User: The target is the chemotaxis methylesterase CheB from an Omnitrophica bacterium, possibly a single domain of it: MMIKKILVIDDDATSVHLMQARLKEKGFEVIVANDGDVGLEKASVINPDLIILDVEMPRMNGYTFMTALKKDEKLKSTRVIVLTSNKDTAPIFARKGIKVYLIKPVDFDKLFEAIDMMSQLS

The starting minibinder is: QYFFYIVYNDGDDDDDDDFKEKSFKNVSELEKFAKENLTKDNDYIFILDSEVDDKDEIKKFFKLALRFISQ

Co-folded model of the target and the binder:
């Protein structure tokens, strides 16, 4: 699978700006959302190849986002990379079929390796 | 000290959030544990710590994850 369109969902404006700039530099089209509600709306419109999700958001947290994503027939198979400051939430995401969890801060070498792995899924 | 983790359940509990955590110094030890202890019946997740900076180990981690996800 070729990844071209990435949706980044994170409420930290500094992290989002830096991530968007580095991903665009690598040739990705990058769409951003600052919470889960906006992220879900944008995912429905743009049909991203990959979602990079920060699970710790104030309005709609990443768990609620993943539940809604998995209920949508068009979006339930979308690749997701999860970023978190806290591995204690891992069991919830394991039950949602997430297989890889990245602990913040995540440097771009790790992020790019994660994206490369996701591109190799059939 | 430990930079690679797995969080997993037993696979034969059908209603419980009884998840376990195990930590490893390198990907080879994580891989051995995963191959010996996990099946498609388990819920599990591989975790990469923020402090890992060995590029070869990082690549090994994602190759391992890819193999388990592709199954």
């Amino acid at each position: 699978m070729m990844i071209k369109k990435i949706l980044v969902i994170d409420d930290d404006a500094t992290s989002v700006h830096l991530m968007q700039a580095r991903l665009k530099e690598k040739g990705f089209e990058v769409i951003v959302a600052n919470d889960g509600d906006v992220g879900l709306e944008k995912a429905s419109v743009i049909n991203p190849d990959l979602i990079i999700l920060d699970v710790e958001m104030p309005r709609m947290n990443g768990y609620t986002f993943m539940t809604a994503l998995k209920k949508d027939e068009k979006l339930k198979s979308t690749r997701v990379i999860v970023l978190t400051s806290n591995k204690d939430t891992a069991p919830i995401f394991a039950r949602k079929g997430i297989k890889v969890y990245l602990i913040k801060p995540v440097d771009f070498d790790k992020l790019f390796e994660a994206i490369d792995m996701m591109s190799q899924l059939s | 000290q430990y930079f690679f983790y797995i969080v997993y359940n037993d696979g034969d509990d059908d209603d419980d959030d009884d998840f376990k955590e195990k930590s490893f110094k390198n990907v080879s030890e994580l891989e051995k544990f995963a191959k010996e202890n996990l099946t498609k019946d388990n819920d599990y997740i591989f975790i990469l710590d923020s402090e890992v900076d060995d590029k070869d180990e990082i690549k090994k981690f994602f190759k391992l994850a890819l193999r388990f996800i592709s199954q």

Where do they meet?

Reply: The binder's third strand pairs with the target's strand at K99 to I103. Its second helix lies along target residues D109 to L121, while its other strands and loops face K87 to R95. All structures and outcomes here are computed predictions, with no experimental check. Every residue I name from 79 upward belongs to the target, and lower numbers to the binder.

User: What about D16Y with I45H? Loop residue D16 has a backbone hydrogen bond to R95, and I45, in the third strand, touches A90, A94 and I98 through Y101.

Reply: Predicted affinity decreases sharply. Y16 rests against R95, while H45 gains P91 but loses A94, I98 and V100. A polar ring may suit this largely nonpolar patch poorly, though either mutation could be responsible.

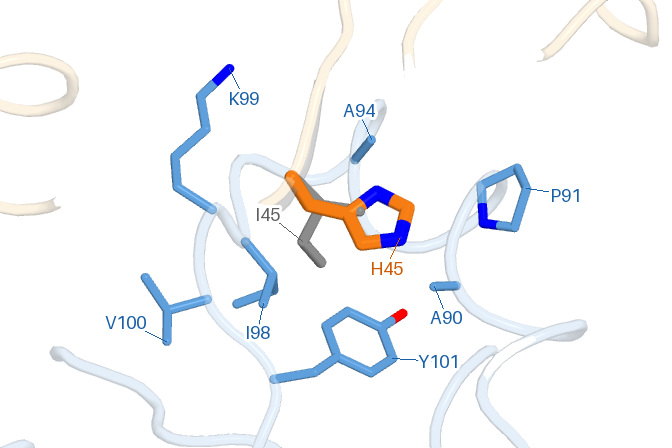
I45H by A90, A94 and Y101, with the old side chain gray, the new one orange and target residues blue. In every panel, a dashed line is a polar contact in that particular model; the text counts only contacts that most of the models share.

User: And I45V with S70E? S70, on the second helix, only grazes L121.

Reply: Predicted affinity is about unchanged. V45 keeps isoleucine's contacts except I98, and E70 leans on L121. Valine is probably too similar to matter.

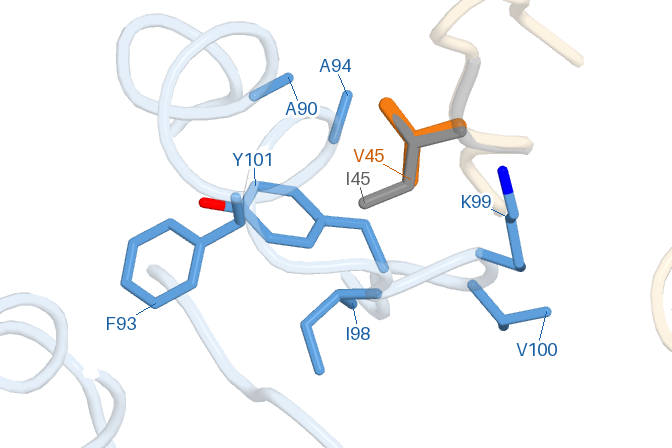
I45V near A90, A94 and V100.

User: Suppose I45V comes with E21T, replacing the second strand's salt bridge partner for K87?

Reply: This candidate is expected to bind about as well. T21 hardly reaches K87, and V45 lacks the A94 and I98 contacts, so the salt bridge seems dispensable.

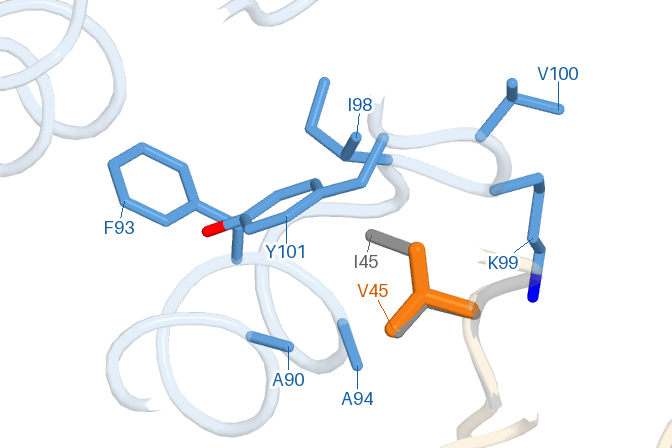
I45V beside A90, K99 and Y101.

User: How about I47M and L48Y in the third strand? I47 touches K87, Y101 and I103. L48 touches L102 and K110, and its backbone bonds to Y101 and I103.

Reply: It is expected to be a much weaker binder. M47 trades I103 for A90, and Y48 keeps the side-chain contacts but loses the backbone bonds. The ring may crowd the paired strands, although methionine could share the blame.

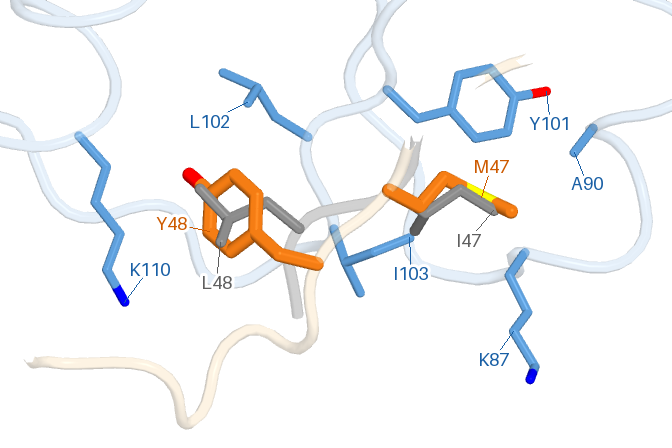
I47M and L48Y among K87, Y101, L102 and I103.

User: What if L48Q comes with N42Q, where a loop brushes K99?

Reply: Predicted affinity holds steady. Q42 remains peripheral, and Q48 keeps only K110. The backbone bonds disappear here too, as does F46's to Y101, so lost strand pairing alone cannot explain the previous drop.

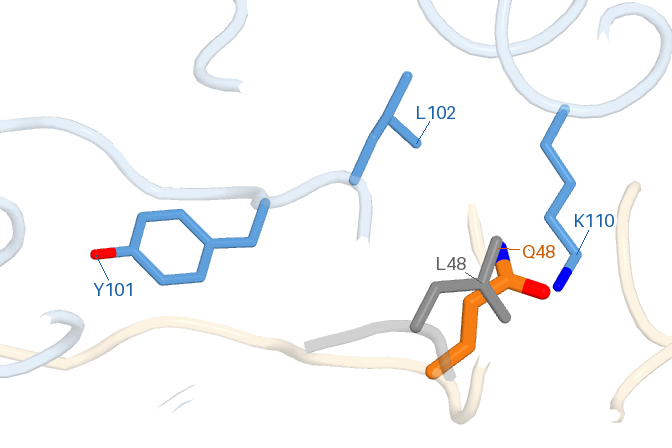
L48Q near Y101, L102 and K110.

User: What of V52Y and I69W? Loop residue V52 has a backbone bond to K110, and helix residue I69 touches K99, M117 and L121.

Reply: There is little change in predicted affinity. Y52 keeps the bond, and W69 adds I98 and M118, but L48 loses its bond to Y101 and its L102 contact. Gains and losses may cancel.

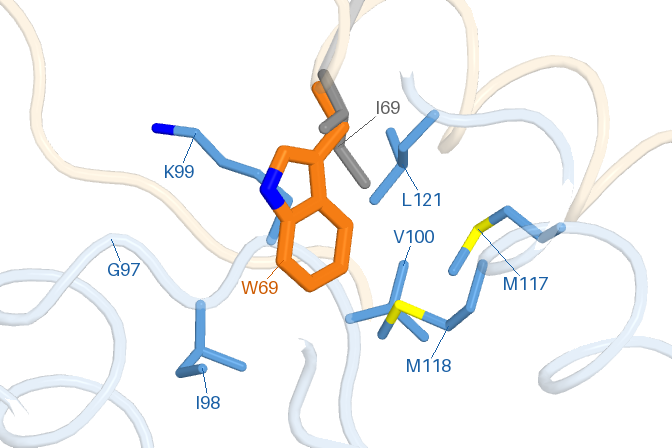
I69W beside I98, M117, M118 and L121.

User: And I45V with L66K? On the helix, L66 lies against M117, Q120 and L121.

Reply: The candidate is expected to bind much like the starting design, still the best design so far. V45 again loses I98. K66 keeps leucine's neighbors and hydrogen-bonds to Q120, its long carbon chain probably standing in for leucine.

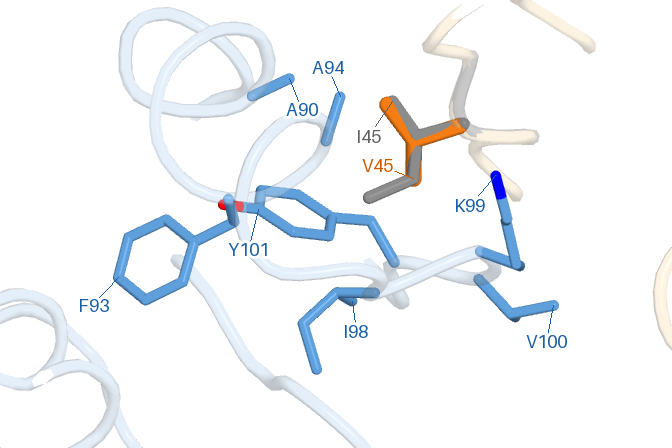
I45V facing A90, A94 and Y101.

User: What happens when L66K and S70E come together, both near L121?

Reply: Predicted affinity increases, making this the best design so far, and both mutations carry forward. K66 retains the old contacts, while E70 touches L121 and hydrogen-bonds to S122, including its backbone. Neither helped alongside I45V, so they may cooperate, perhaps because opposite charges a turn apart steady the helix.

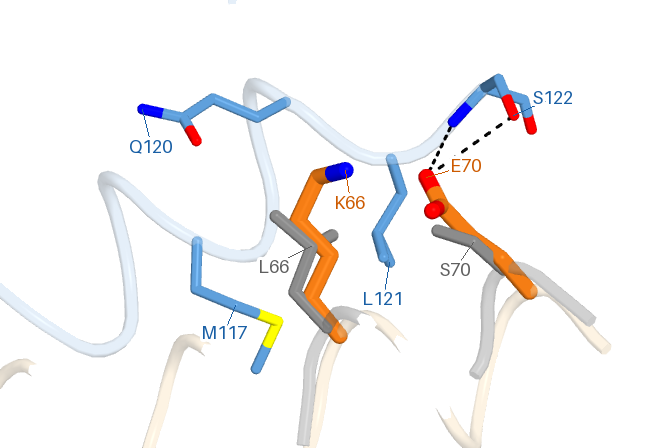
L66K and S70E by M117, Q120, L121 and S122.

User: On that design, what about D16P with I45G? D16 now only skims R95, and I45 still covers the patch around A90, A94 and V100.

Reply: This is expected to be a far stronger binder, and it becomes the best design so far, with both mutations kept. P16 rests on R95, G45 makes only faint contacts, D43 gains a salt bridge to R95, and D49 a backbone bond to K110. Removing the side chain may let the binder settle more comfortably, and proline may stiffen the loop, but this candidate cannot separate the two.

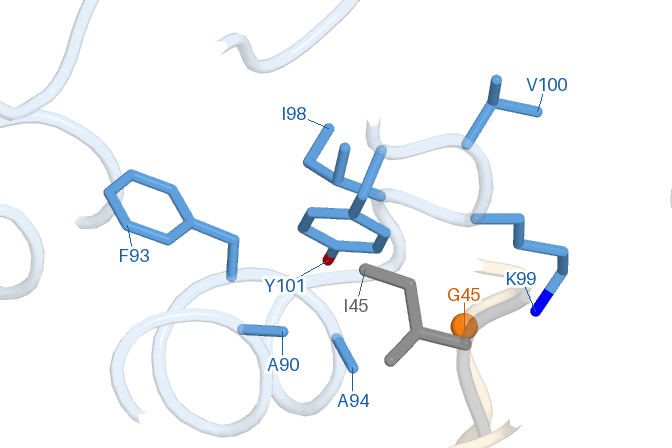
I45G opposite A90, A94 and I98 through Y101.

User: What about V52A and E70Q, at the positions bonding to K110 and S122?

Reply: Predicted affinity stays about level. A52 keeps its bond, which uses only the backbone. Q70 still touches L121 but loses the S122 bond, suggesting that bond is not essential.

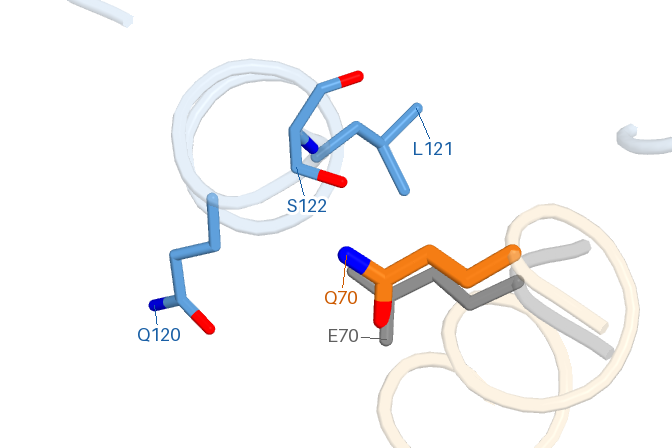
E70Q near Q120, L121 and S122.

User: And L48V with V52I? L48 pairs with the target strand, and both residues meet K110.

Reply: It is expected to be a comparable binder. V48 preserves the backbone bonds and the L102 and K110 contacts, consistent with valine's liking for strands. I52 adds a side-chain contact with K110, to no evident benefit.

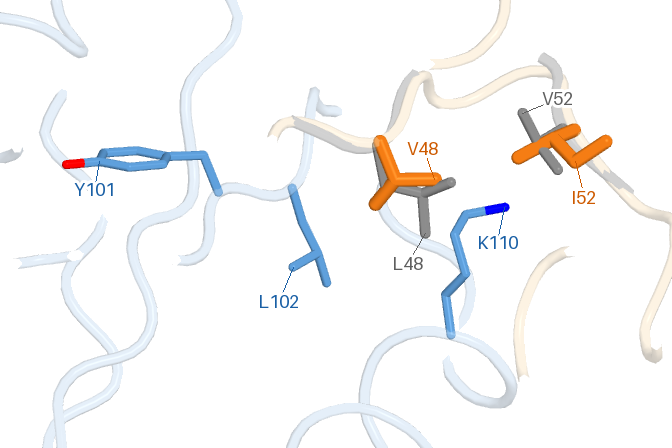
L48V and V52I beside Y101, L102 and K110.

User: Suppose G45V joins V52A? G45 hardly meets the target, and V52 bonds to K110.

Reply: Predicted affinity decreases steeply. A52 keeps its bond, and V45 touches A90, A94 and K99 through Y101, but the P16 contact with R95 and the D49 bond to K110 vanish. Since V52A was tolerated earlier, valine at 45 is the likelier cause, perhaps by wedging the partners out of position.

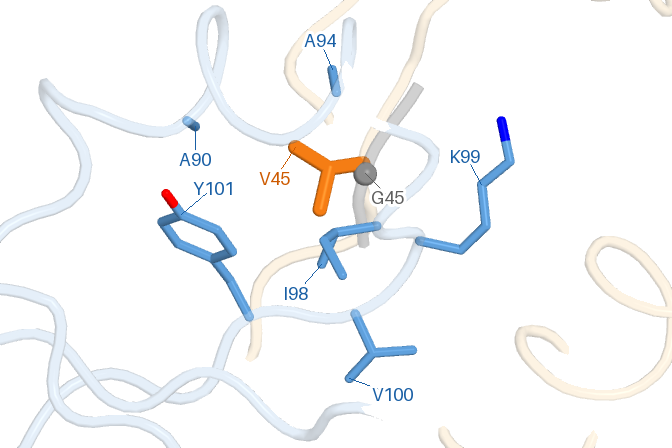
G45V against A90, A94 and V100.

User: How about S50Q with F62N? Loop residue S50 touches I103 and P105 and has a backbone bond to K110. Helix residue F62 touches V100, L102, E113, A114 and M117.

Reply: Predicted affinity hardly moves. Q50 keeps serine's contacts, while N62 retains only E113 and M117. The contacts don't explain why losing so much nonpolar packing costs so little.

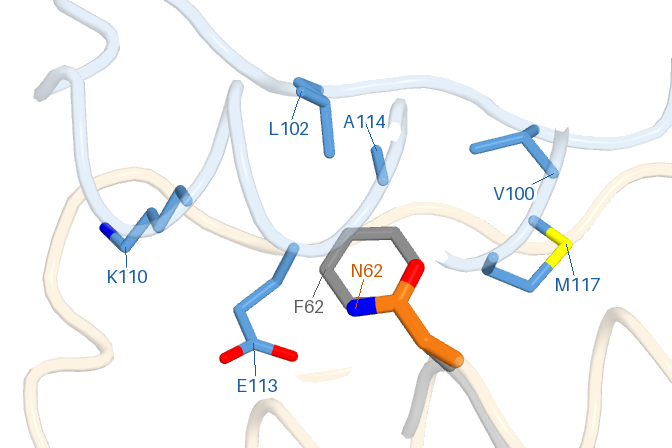
F62N among V100, L102, E113 and M117.

User: And F62V with Y5W, where the first strand touches K87?

Reply: This candidate is expected to bind about equally well. W5 still meets K87, and V62, like asparagine, keeps only E113 and M117. Position 62 apparently needs no aromatic ring.

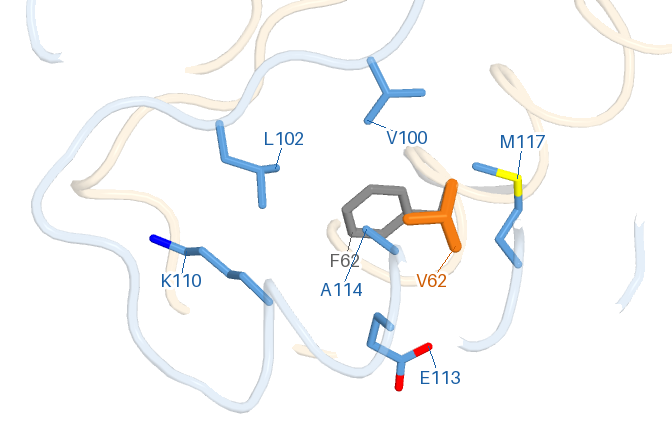
F62V near L102, E113, A114 and M117.

User: What about G45V with K66L? G45 makes only light contact, and K66 lies along M117, Q120 and L121.

Reply: It is expected to be a far weaker binder. L66 keeps those neighbors, though E70 leaves L121. V45 fills the patch again, and D49 again loses its bond to K110. K66L may contribute, but two large drops sharing G45V suggest that the absence of a side chain matters there.

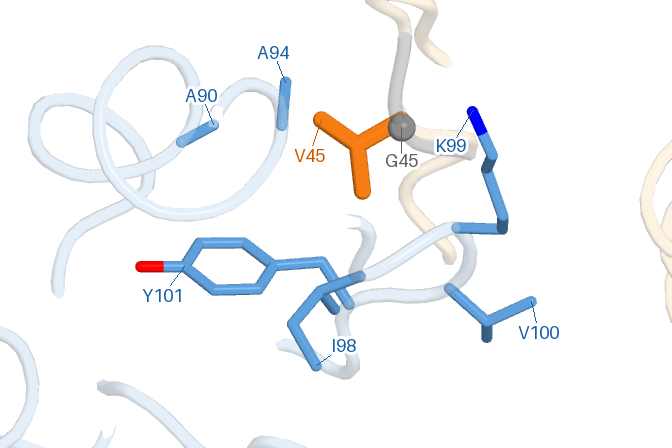
G45V beside A90, A94 and Y101.

User: What of K59H and E70F? On the helix, K59 forms a salt bridge with E113, and E70 contacts L121 and S122.

Reply: Predicted affinity decreases. H59 makes a hydrogen bond to E113 in place of the salt bridge. F70 drops S122 and reaches R79, M117 and M118 as well as L121, while I58, F62 and I69 lose some packing. The lost charge pair or a ring nudging the helix could be responsible.

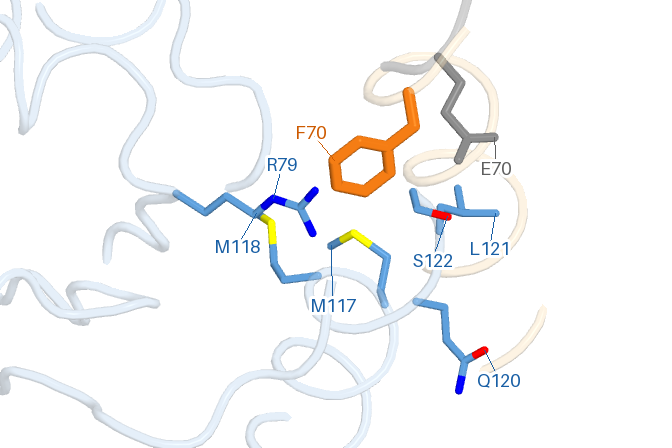
E70F among R79, M117, M118 and L121.

User: And the loop mutations D17E and E51K? D17 has a salt bridge to R95, and E51 just brushes K110.

Reply: Predicted affinity is essentially the same. E17 keeps the salt bridge and also lies against R95, while K51 has no lasting target contact. Either acid seems to serve at 17.

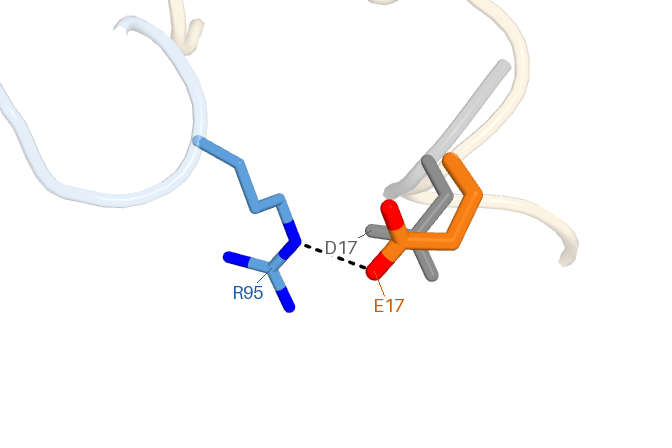
D17E beside R95.

User: Which design comes out best overall, and what does this target want?

Reply: The best carries D16P, I45G, L66K and S70E, and is expected to be a much stronger binder than the starting design: QYFFYIVYNDGDDDDPDDFKEKSFKNVSELEKFAKENLTKDNDYGFILDSEVDDKDEIKKFFKLAKRFIEQ

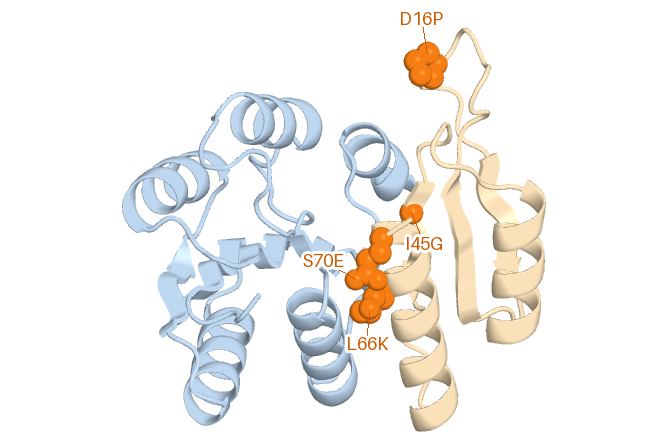
The final complex, with the target pale blue, the binder pale orange and side chains that differ from the start as orange spheres.

The predictions favor a strand whose backbone at F46 and L48 pairs with the target's K99, Y101 and I103, with isoleucine at 47 and a modest side chain, such as leucine or valine, at 48. The clearest preference is glycine at 45, although it is never changed alone. Around R95, the favored design places proline at 16, F19 for packing, and acids at 17 and 43. Along the helix, it has lysines at 55 and 59 facing D109 and E113, I69 against M117 and L121, and K66 with glutamate or glutamine at 70 near L121.

Positions 50, 52 and 62 appear tolerant. The predictions argue against valine or bulkier residues at 45, and against the pairs I47M with L48Y and K59H with E70F. On this target, extra contacts do not reliably raise predicted affinity.